User: The target is a PIN domain-containing protein from Actinomycetes.

Target sequence: MPEPLVYVDSDIFLNVIKKEKGLWPNSYKVLRAAYRGDIQIVASTLLLVELNGRKGDVDASERDRIVEEYLERLEIQWVEVDLLVAREVRQLADKYKLRGPDATHLATAVRTKADYFFSRDKAFPYGTTVGITHVTNPREVWDPTTDDAEIDVQAAAEVGPA

Starting nanobody, numbered sequentially: EVQLVESGGGLVKPGGSLRLSCAASGFTISRATMFWFRQAPGKEREFVSAIMVFIGLQYADSVKGRFTISRDNAKNSLYLQMNSLRAEDTAVYYCVTLTYGRRIPSVYWGQGTLVTVSS

The predicted pose of the binder on its target:
């Protein structure tokens, strides 16, 4: 079966980097799932613009960590902001009362027919479906009870020295 | 080609310290999960410590507070600082790397370095 397409924005990475209480364990589960190949991450090239623009309280050190430790390790399906995306942004921004960048993320997810869209921004219509895209948090996508460290330990141990 | 070369093993008295090194080539250490495992004579392989992608630092209960794992990305090297050594720490210590590609783990083990803790 094909892996689910999961759209993420930059806040998912920031949750993990900053260890944001109550948020980071679920965001981390999604990134681990992508790392293992259980899901395919989809993201807008706008994410890169946001990281380079030093969004909010992200400093250069945090940005470089996101790029080097996370984005380069994941096989991300990048989607450009083209005219078709831009046209849909206006419709979604009006319908869901979203600012342009947020509506760009949602429009990108919907146009790529992502199975899931999740972000930590409360402005998004959580619990709904837009097009075929379920706007939901990571807990509904991934099993929170798995011990990822033990999985990796077992995988390494099974091979053993040559 | 992936290569892992351990060094720093030797003979040390109980309560002593050693620092193990692992020189990695053929891949970038910062992009991989890195482990130390050990195997004592006649025993099964045992997890010691790791720096795991996304997860962070992990230690076996038997070594917490005594051992410290670290890496130097510029030297592409992994380290294990072992303090307060005990006889039961005697083993061959292995540097191990794990990466994933489409749910298939790629795992490589080094040749090992012997640590002997004896009076």
């Amino acid at each position: 079966m094909p892996e689910p397409l999961v759209y993420v924005d930059s806040d998912i990475f920031l949750n993990v980097i900053k260890k944001e209480k109550g948020l980071w364990p679920n965001s981390y589960k999604v990134l681990r799932a992508a790392y293992r190949g259980d899901i395919q991450i989809v993201a807008s090239t706008l994410l890169l613009v946001e990281l380079n623009g030093r969004k909010g309280d992200v400093d250069a050190s945090e940005r470089d960590r996101i790029v080097e430790e996370y984005l380069e390790r994941l096989e991300i399906q990048w989607v450009e902001v083209d005219l078709l995306v831009a046209r849909e942004v206006r419709q979604l921004a009006d319908k869901y009362k979203l600012r342009g960048p947020d509506a760009t993320h949602l429009a990108t997810a919907v146009r790529t027919k992502a199975d899931y869209f999740f972000s930590r921004d409360k402005a998004f219509p959580y619990g709904t479906t837009v097009g075929i895209t379920h706007v939901t948090n990571p807990r509904e996508v991934w099993d929170p009870t798995t011990d990822d460290a033990e999985i990796d330990v077992q995988a390494a141990a099974e091979v053993g020295p040559a | 080609e992936v290569q892992l070369v351990e060094s720093g093993g030797g003979l040390v008295k109980p309560g002593g310290s050693l620092r193990l090194s692992c020189a990695a080539s053929g891949f970038t250490i910062s992009r991989a999960t890195m482990f130390w495992f050990r195997q004592a004579p006649g025993k099964e392989r045992e997890f010691v410590s790791a720096i795991m992608v996304f997860i962070g630092l992990q230690y076996a209960d038997s070594v917490k507070g005594r051992f410290t794992i670290s890496r130097d990305n510029a030297k592409n090297s992994l380290y294990l600082q072992m303090n307060s050594l005990r006889a039961e720490d005697t083993a061959v210590y292995y540097c191990v790397t794990l990466t994933y590609g489409r749910r298939i783990p790629s795992v490589y083990w080094g040749q090992g370095t012997l640590v002997t803790v004896s009076s």

Advisor: All structures and effects described here come from a predictive model, so real binding may differ.

User: What does the binder substitution R103H do?

Advisor: Arg103 in CDR3 forms a salt bridge with target Asp38, rests against Gly37 and shares a backbone hydrogen bond with Arg36. Predicted stability hardly changes, so the starting design remains the incumbent, the best so far. Histidine hydrogen-bonds to target Gly37 and Asp38, which may compensate for the lost bridge.

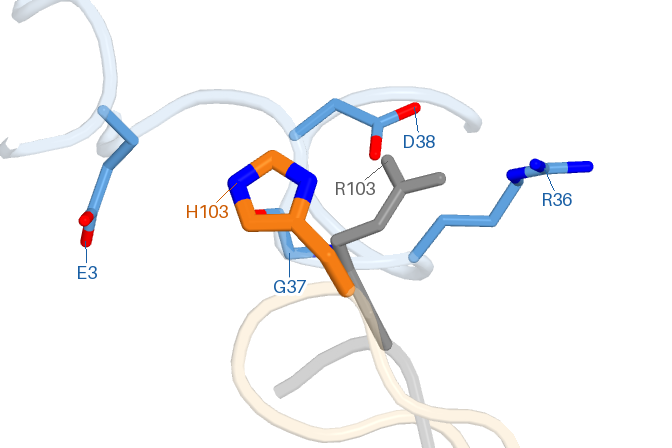
R103H is shown with the old side chain gray, the new one orange, and target Arg36, Gly37 and Asp38 blue. In every panel, a dashed line is a polar contact in that particular model; the text follows the consensus of the predictions, so the two can differ.

User: What about I55R together with R103H?

Advisor: Ile55 in CDR2 lies against target Tyr28, Arg32, Asp148 and Ala149, while binder Arg103 bridges to target Asp38. The pair is predicted to destabilize the complex severely, and no reliable pose emerges. Since R103H alone is neutral, I55R is the likely cause, perhaps through repulsion from target Arg32.

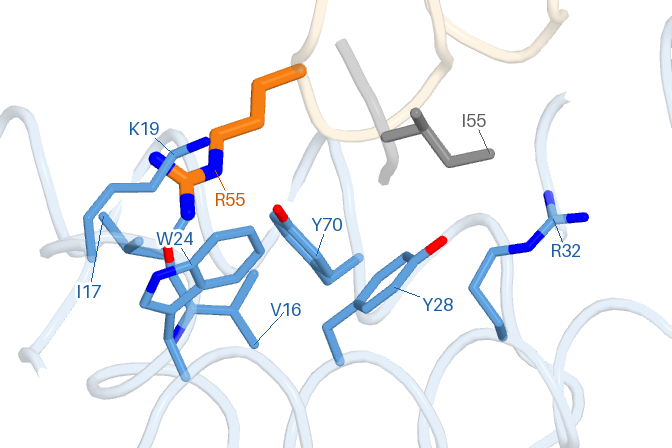
I55R is overlaid on the incumbent's pose near target Trp24, Tyr28 and Arg32.

User: And R103K?

Advisor: This replaces the same arginine beside target Arg36, Gly37 and Asp38. The complex is expected to be about as stable, and the incumbent stays. Lysine retains only the contact with target Gly37, suggesting that the salt bridge is dispensable.

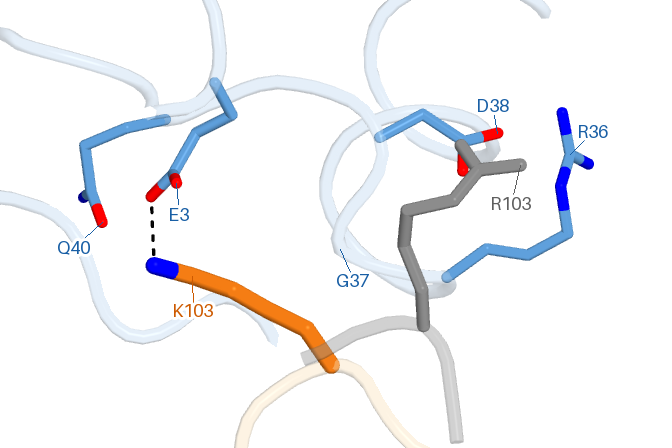
R103K appears beside target Arg36, Gly37 and Asp38.

User: How does G56L fare?

Advisor: Gly56 in CDR2 has no consistent target contact. Leucine is predicted to stabilize the complex, making this mutant the incumbent. It packs against target Trp24 and Tyr28, probably burying aromatic surface that glycine cannot reach. The loop's contacts also shift: binder Ile55 leaves target Tyr28 and Arg32 for Glu69, and binder Val53 and Phe54 gain backbone hydrogen bonds.

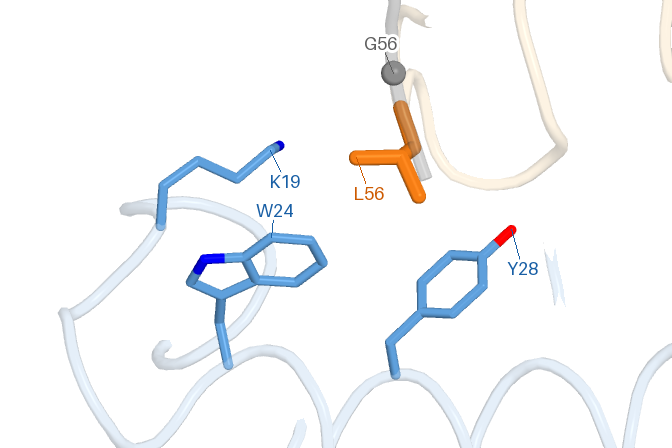
G56L is drawn with target Lys19, Trp24 and Tyr28.

User: What happens with S30D and A32L?

Advisor: In CDR1, Ser30 hydrogen-bonds to target Arg73, and Ala32 grazes target Tyr35. Strong destabilization is predicted, so neither is kept. The binder cannot be placed with confidence. Leucine may crowd the loop, but the two effects cannot be separated.

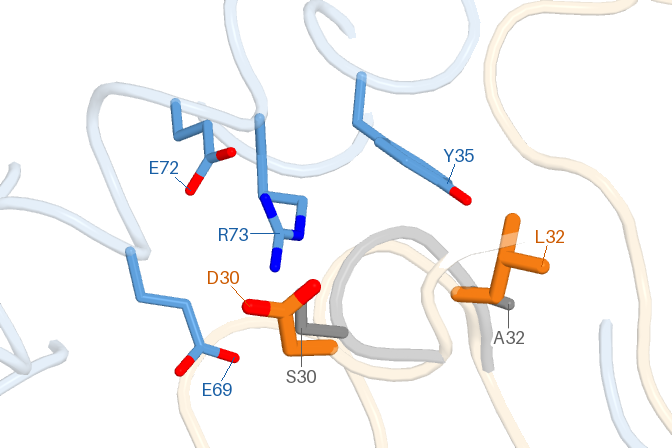
S30D and A32L are superimposed on the incumbent's pose near target Tyr35 and Arg73.

User: And R31S with I55E?

Advisor: The backbone of Arg31 in CDR1 hydrogen-bonds to target Tyr35, and binder Ile55 now touches target Ile66, Glu69 and Tyr70. The prediction is essentially unchanged, as is the incumbent. Serine preserves the backbone bond. Glutamate pairs with target Arg65 but sits near Glu69, so attraction and repulsion may cancel.

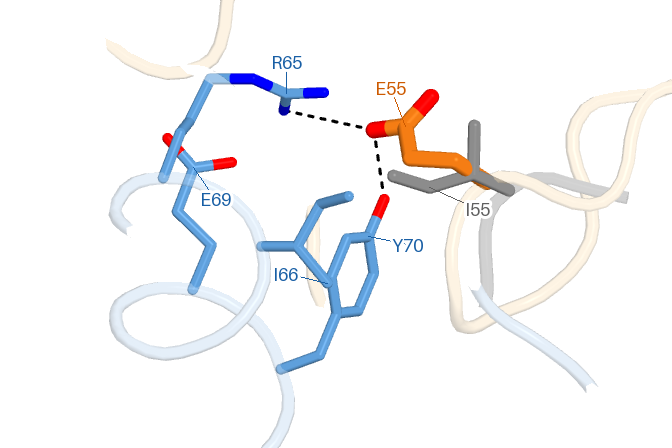
I55E is shown among target Arg65, Ile66, Glu69 and Tyr70.

User: What does F35V do?

Advisor: Binder Phe35 covers Asp152, Val153 and Ala156 on a target helix. Valine is predicted to destabilize the complex greatly and is dropped. There is no dependable pose, but valine is probably too short to fill the ring's space.

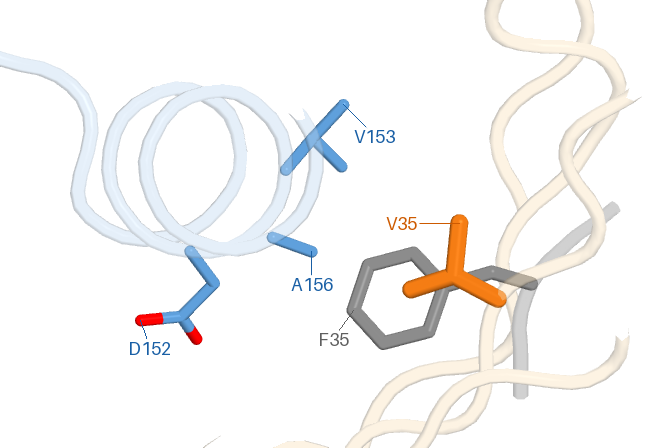
F35V faces target Asp152, Val153 and Ala156.

User: How about R31K?

Advisor: Binder Arg31 meets target Tyr35 through its backbone. This substitution is predicted to stabilize the complex and joins Leu56 in the incumbent. Lysine makes the same bond, while binder Tyr100 loses one to target Arg32, so the contacts do not explain the gain.

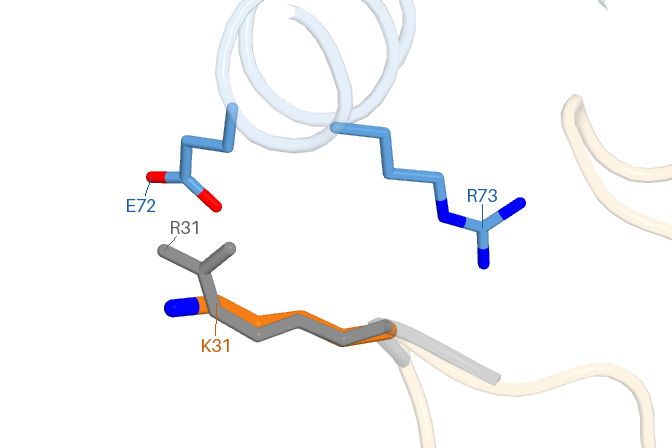
R31K appears with target Glu72 and Arg73.

User: What about A32M?

Advisor: Binder Ala32 only brushes target Tyr35. Methionine brings a large predicted destabilization, so alanine stays. The contact remains marginal, and binder Ile55 loses touch with target Tyr70. Together with the mutant containing A32L, this suggests little room for bulk, though the contacts show no clear cause.

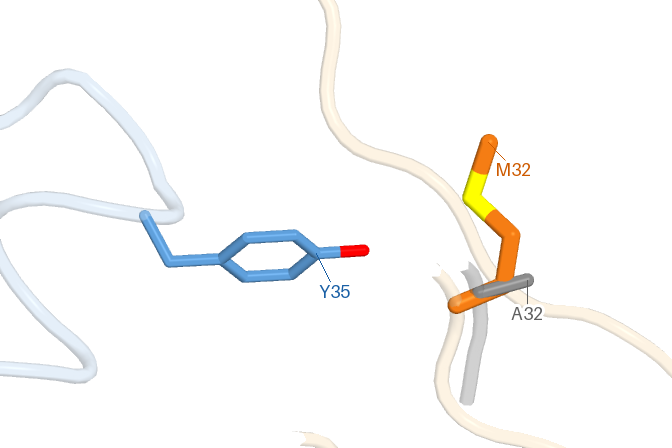
A32M sits beside target Tyr35.

User: And M52E?

Advisor: Met52 in CDR2 rests on target Ala149 and Asp152. Glutamate is predicted neither to stabilize nor to destabilize the complex appreciably, and the incumbent stands. It hydrogen-bonds to target Tyr28 and forms a salt bridge with Arg32. Losing methionine's packing and rearranging nearby backbone bonds may offset those gains.

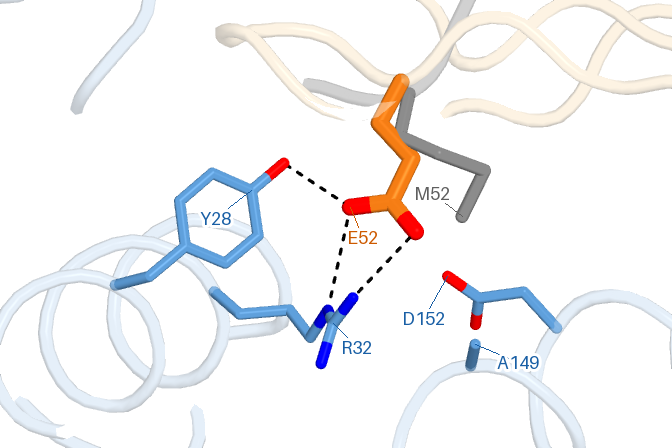
M52E is drawn with target Tyr28, Arg32, Ala149 and Asp152.

User: What follows from I55G?

Advisor: Binder Ile55 contacts target Ile66, Glu69 and Tyr70. The mutant is predicted to destabilize the complex and is set aside. Glycine makes no lasting contact, and binder Arg71 loses a salt bridge to target Glu69, apparently with nothing to compensate.

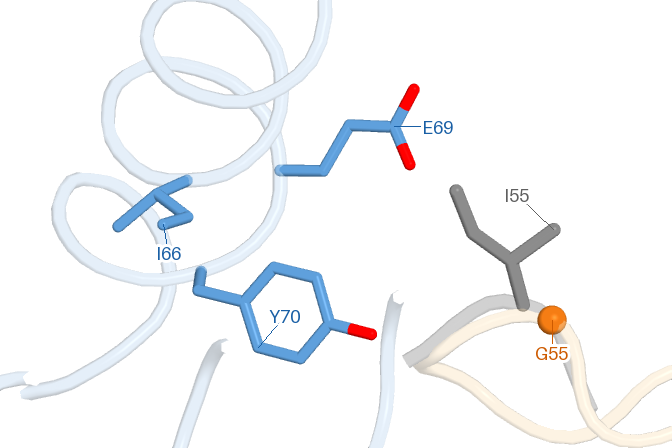
I55G is shown near target Ile66, Glu69 and Tyr70.

User: What about M52E and I55G together?

Advisor: Binder Met52 touches target Ala149 and Asp152, and binder Ile55 touches target Ile66, Glu69 and Tyr70. Combined, the substitutions are predicted to stabilize the complex, and both enter the incumbent. Glutamate again engages target Tyr28 and Arg32, while glycine skims Tyr28. Binder Phe54 keeps its backbone bond to target Tyr70 and its contact with Arg73, both lost with M52E alone. Glycine's flexibility may let the loop seat glutamate without disturbing that phenylalanine, a benefit neither single mutant reveals.

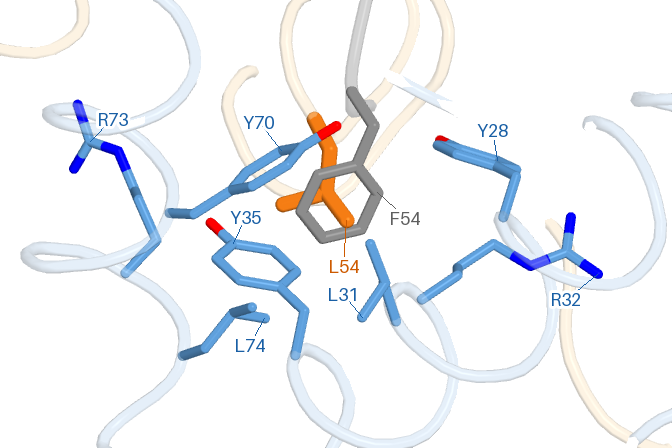
F54L is drawn among target Tyr28, Leu31, Tyr35, Tyr70 and Leu74.

User: And F54L with V96K?

Advisor: This mutant precedes the M52E and I55G pair, so its comparison is with the incumbent carrying only R31K and G56L. Binder Phe54 nestles among target Tyr28, Leu31, Tyr35, Tyr70, Arg73 and Leu74, while Val96 in CDR3 grazes target Ala156. The pair is predicted to destabilize the complex sharply and is not kept. No trustworthy pose results, and either losing the ring or burying a charge could be responsible.

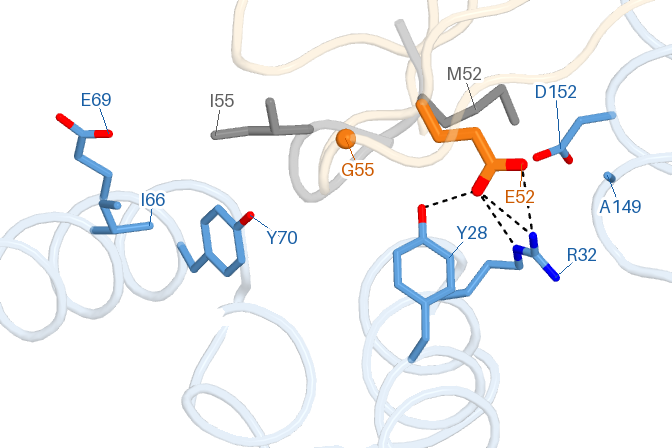
M52E and I55G appear with target Tyr28, Arg32, Glu69 and Tyr70.

User: With Glu52 and Gly55 in the binder, what does G55L do?

Advisor: Binder Gly55 lightly touches target Tyr28. Destabilization is predicted for leucine, so glycine remains. Leucine scarcely reaches target Tyr28 and Tyr70, probably costing flexibility while adding little packing.

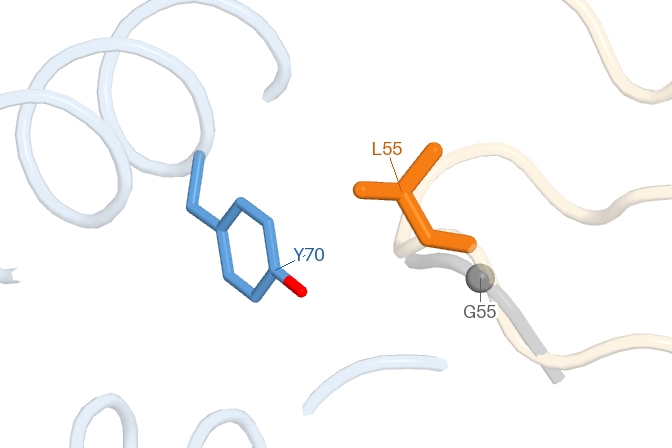
G55L lies near target Tyr70.

User: How does L98K fare?

Advisor: Leu98 in CDR3 leans on target Asp152. Lysine is predicted to destabilize the complex heavily and is not adopted. It forms a salt bridge with that aspartate, but binder Tyr100 stops packing there. The ion pair probably cannot repay the cost of burying a charge and disturbing the tyrosine.

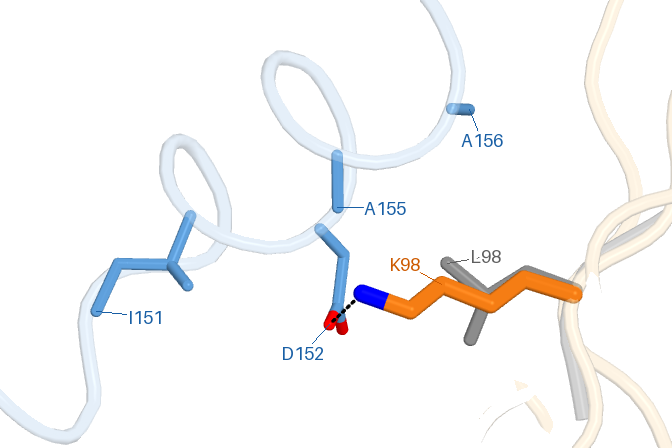
L98K faces target Ile151, Asp152, Ala155 and Ala156.

User: What about K31Q with F54Q?

Advisor: Binder Lys31 has a backbone bond to target Tyr35, and binder Phe54 fills the pocket around target Leu31, Tyr35 and Tyr70. A much less stable complex is predicted, leaving the incumbent in place. No pose is convincing. Polar glutamine plausibly suits that greasy pocket poorly, although neither substitution is tested alone.

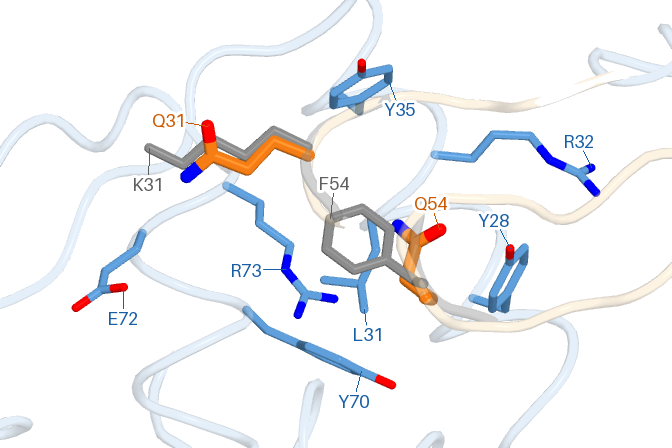
K31Q and F54Q are laid onto the incumbent's pose near target Leu31, Tyr35, Tyr70 and Arg73.

User: And T33M?

Advisor: Thr33 in CDR1 makes glancing contact with target Tyr35. Predicted stability stays level, so threonine is retained. Methionine packs against target Tyr35 and Asp152, but binder Glu52 now lies near that like-charged aspartate and binder Phe37 loses target Val153, possibly cancelling the benefit.

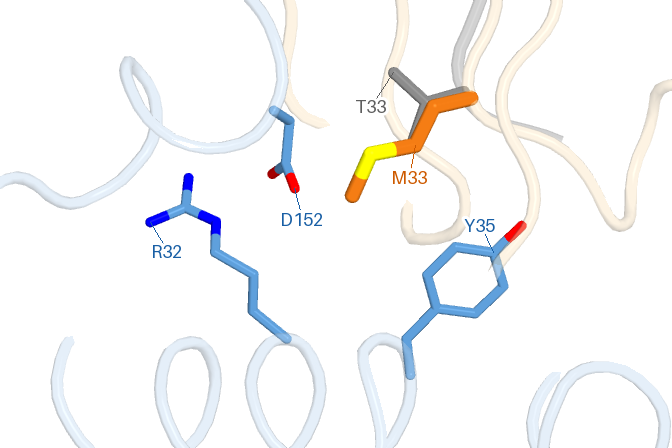
T33M is shown with target Arg32, Tyr35 and Asp152.

User: Which design ranks best overall?

Advisor: The one carrying R31K, M52E, I55G and G56L, which is predicted to form a far more stable complex than the start: EVQLVESGGGLVKPGGSLRLSCAASGFTISKATMFWFRQAPGKEREFVSAIEVFGLLQYADSVKGRFTISRDNAKNSLYLQMNSLRAEDTAVYYCVTLTYGRRIPSVYWGQGTLVTVSS

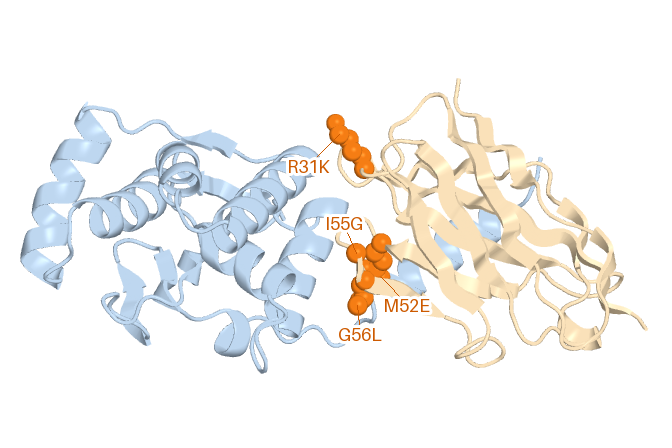
The final complex shows the target in pale blue, the binder in pale orange and the substituted side chains as orange spheres.

User: What does this target want from a binder?

Advisor: The predictions favor hydrophobic coverage of two regions. In one, binder Phe54 sits among target Leu31, Tyr35, Tyr70 and Leu74, while binder Leu56 covers target Trp24 and Tyr28. In the other, binder Phe35, Phe37, Leu98, Tyr100 and Trp109 line the target helix from Asp152 to Val159.

They also favor lysine at binder position 31, and glutamate at 52 facing target Arg32, provided binder position 55 is glycine. Binder position 103 tolerates histidine or lysine.

They argue against shrinking binder Phe35, enlarging Ala32 or placing lysine at 98, even for a salt bridge. Replacing binder Phe54 or putting arginine at 55 also looks unfavorable, though that evidence comes only from double mutants.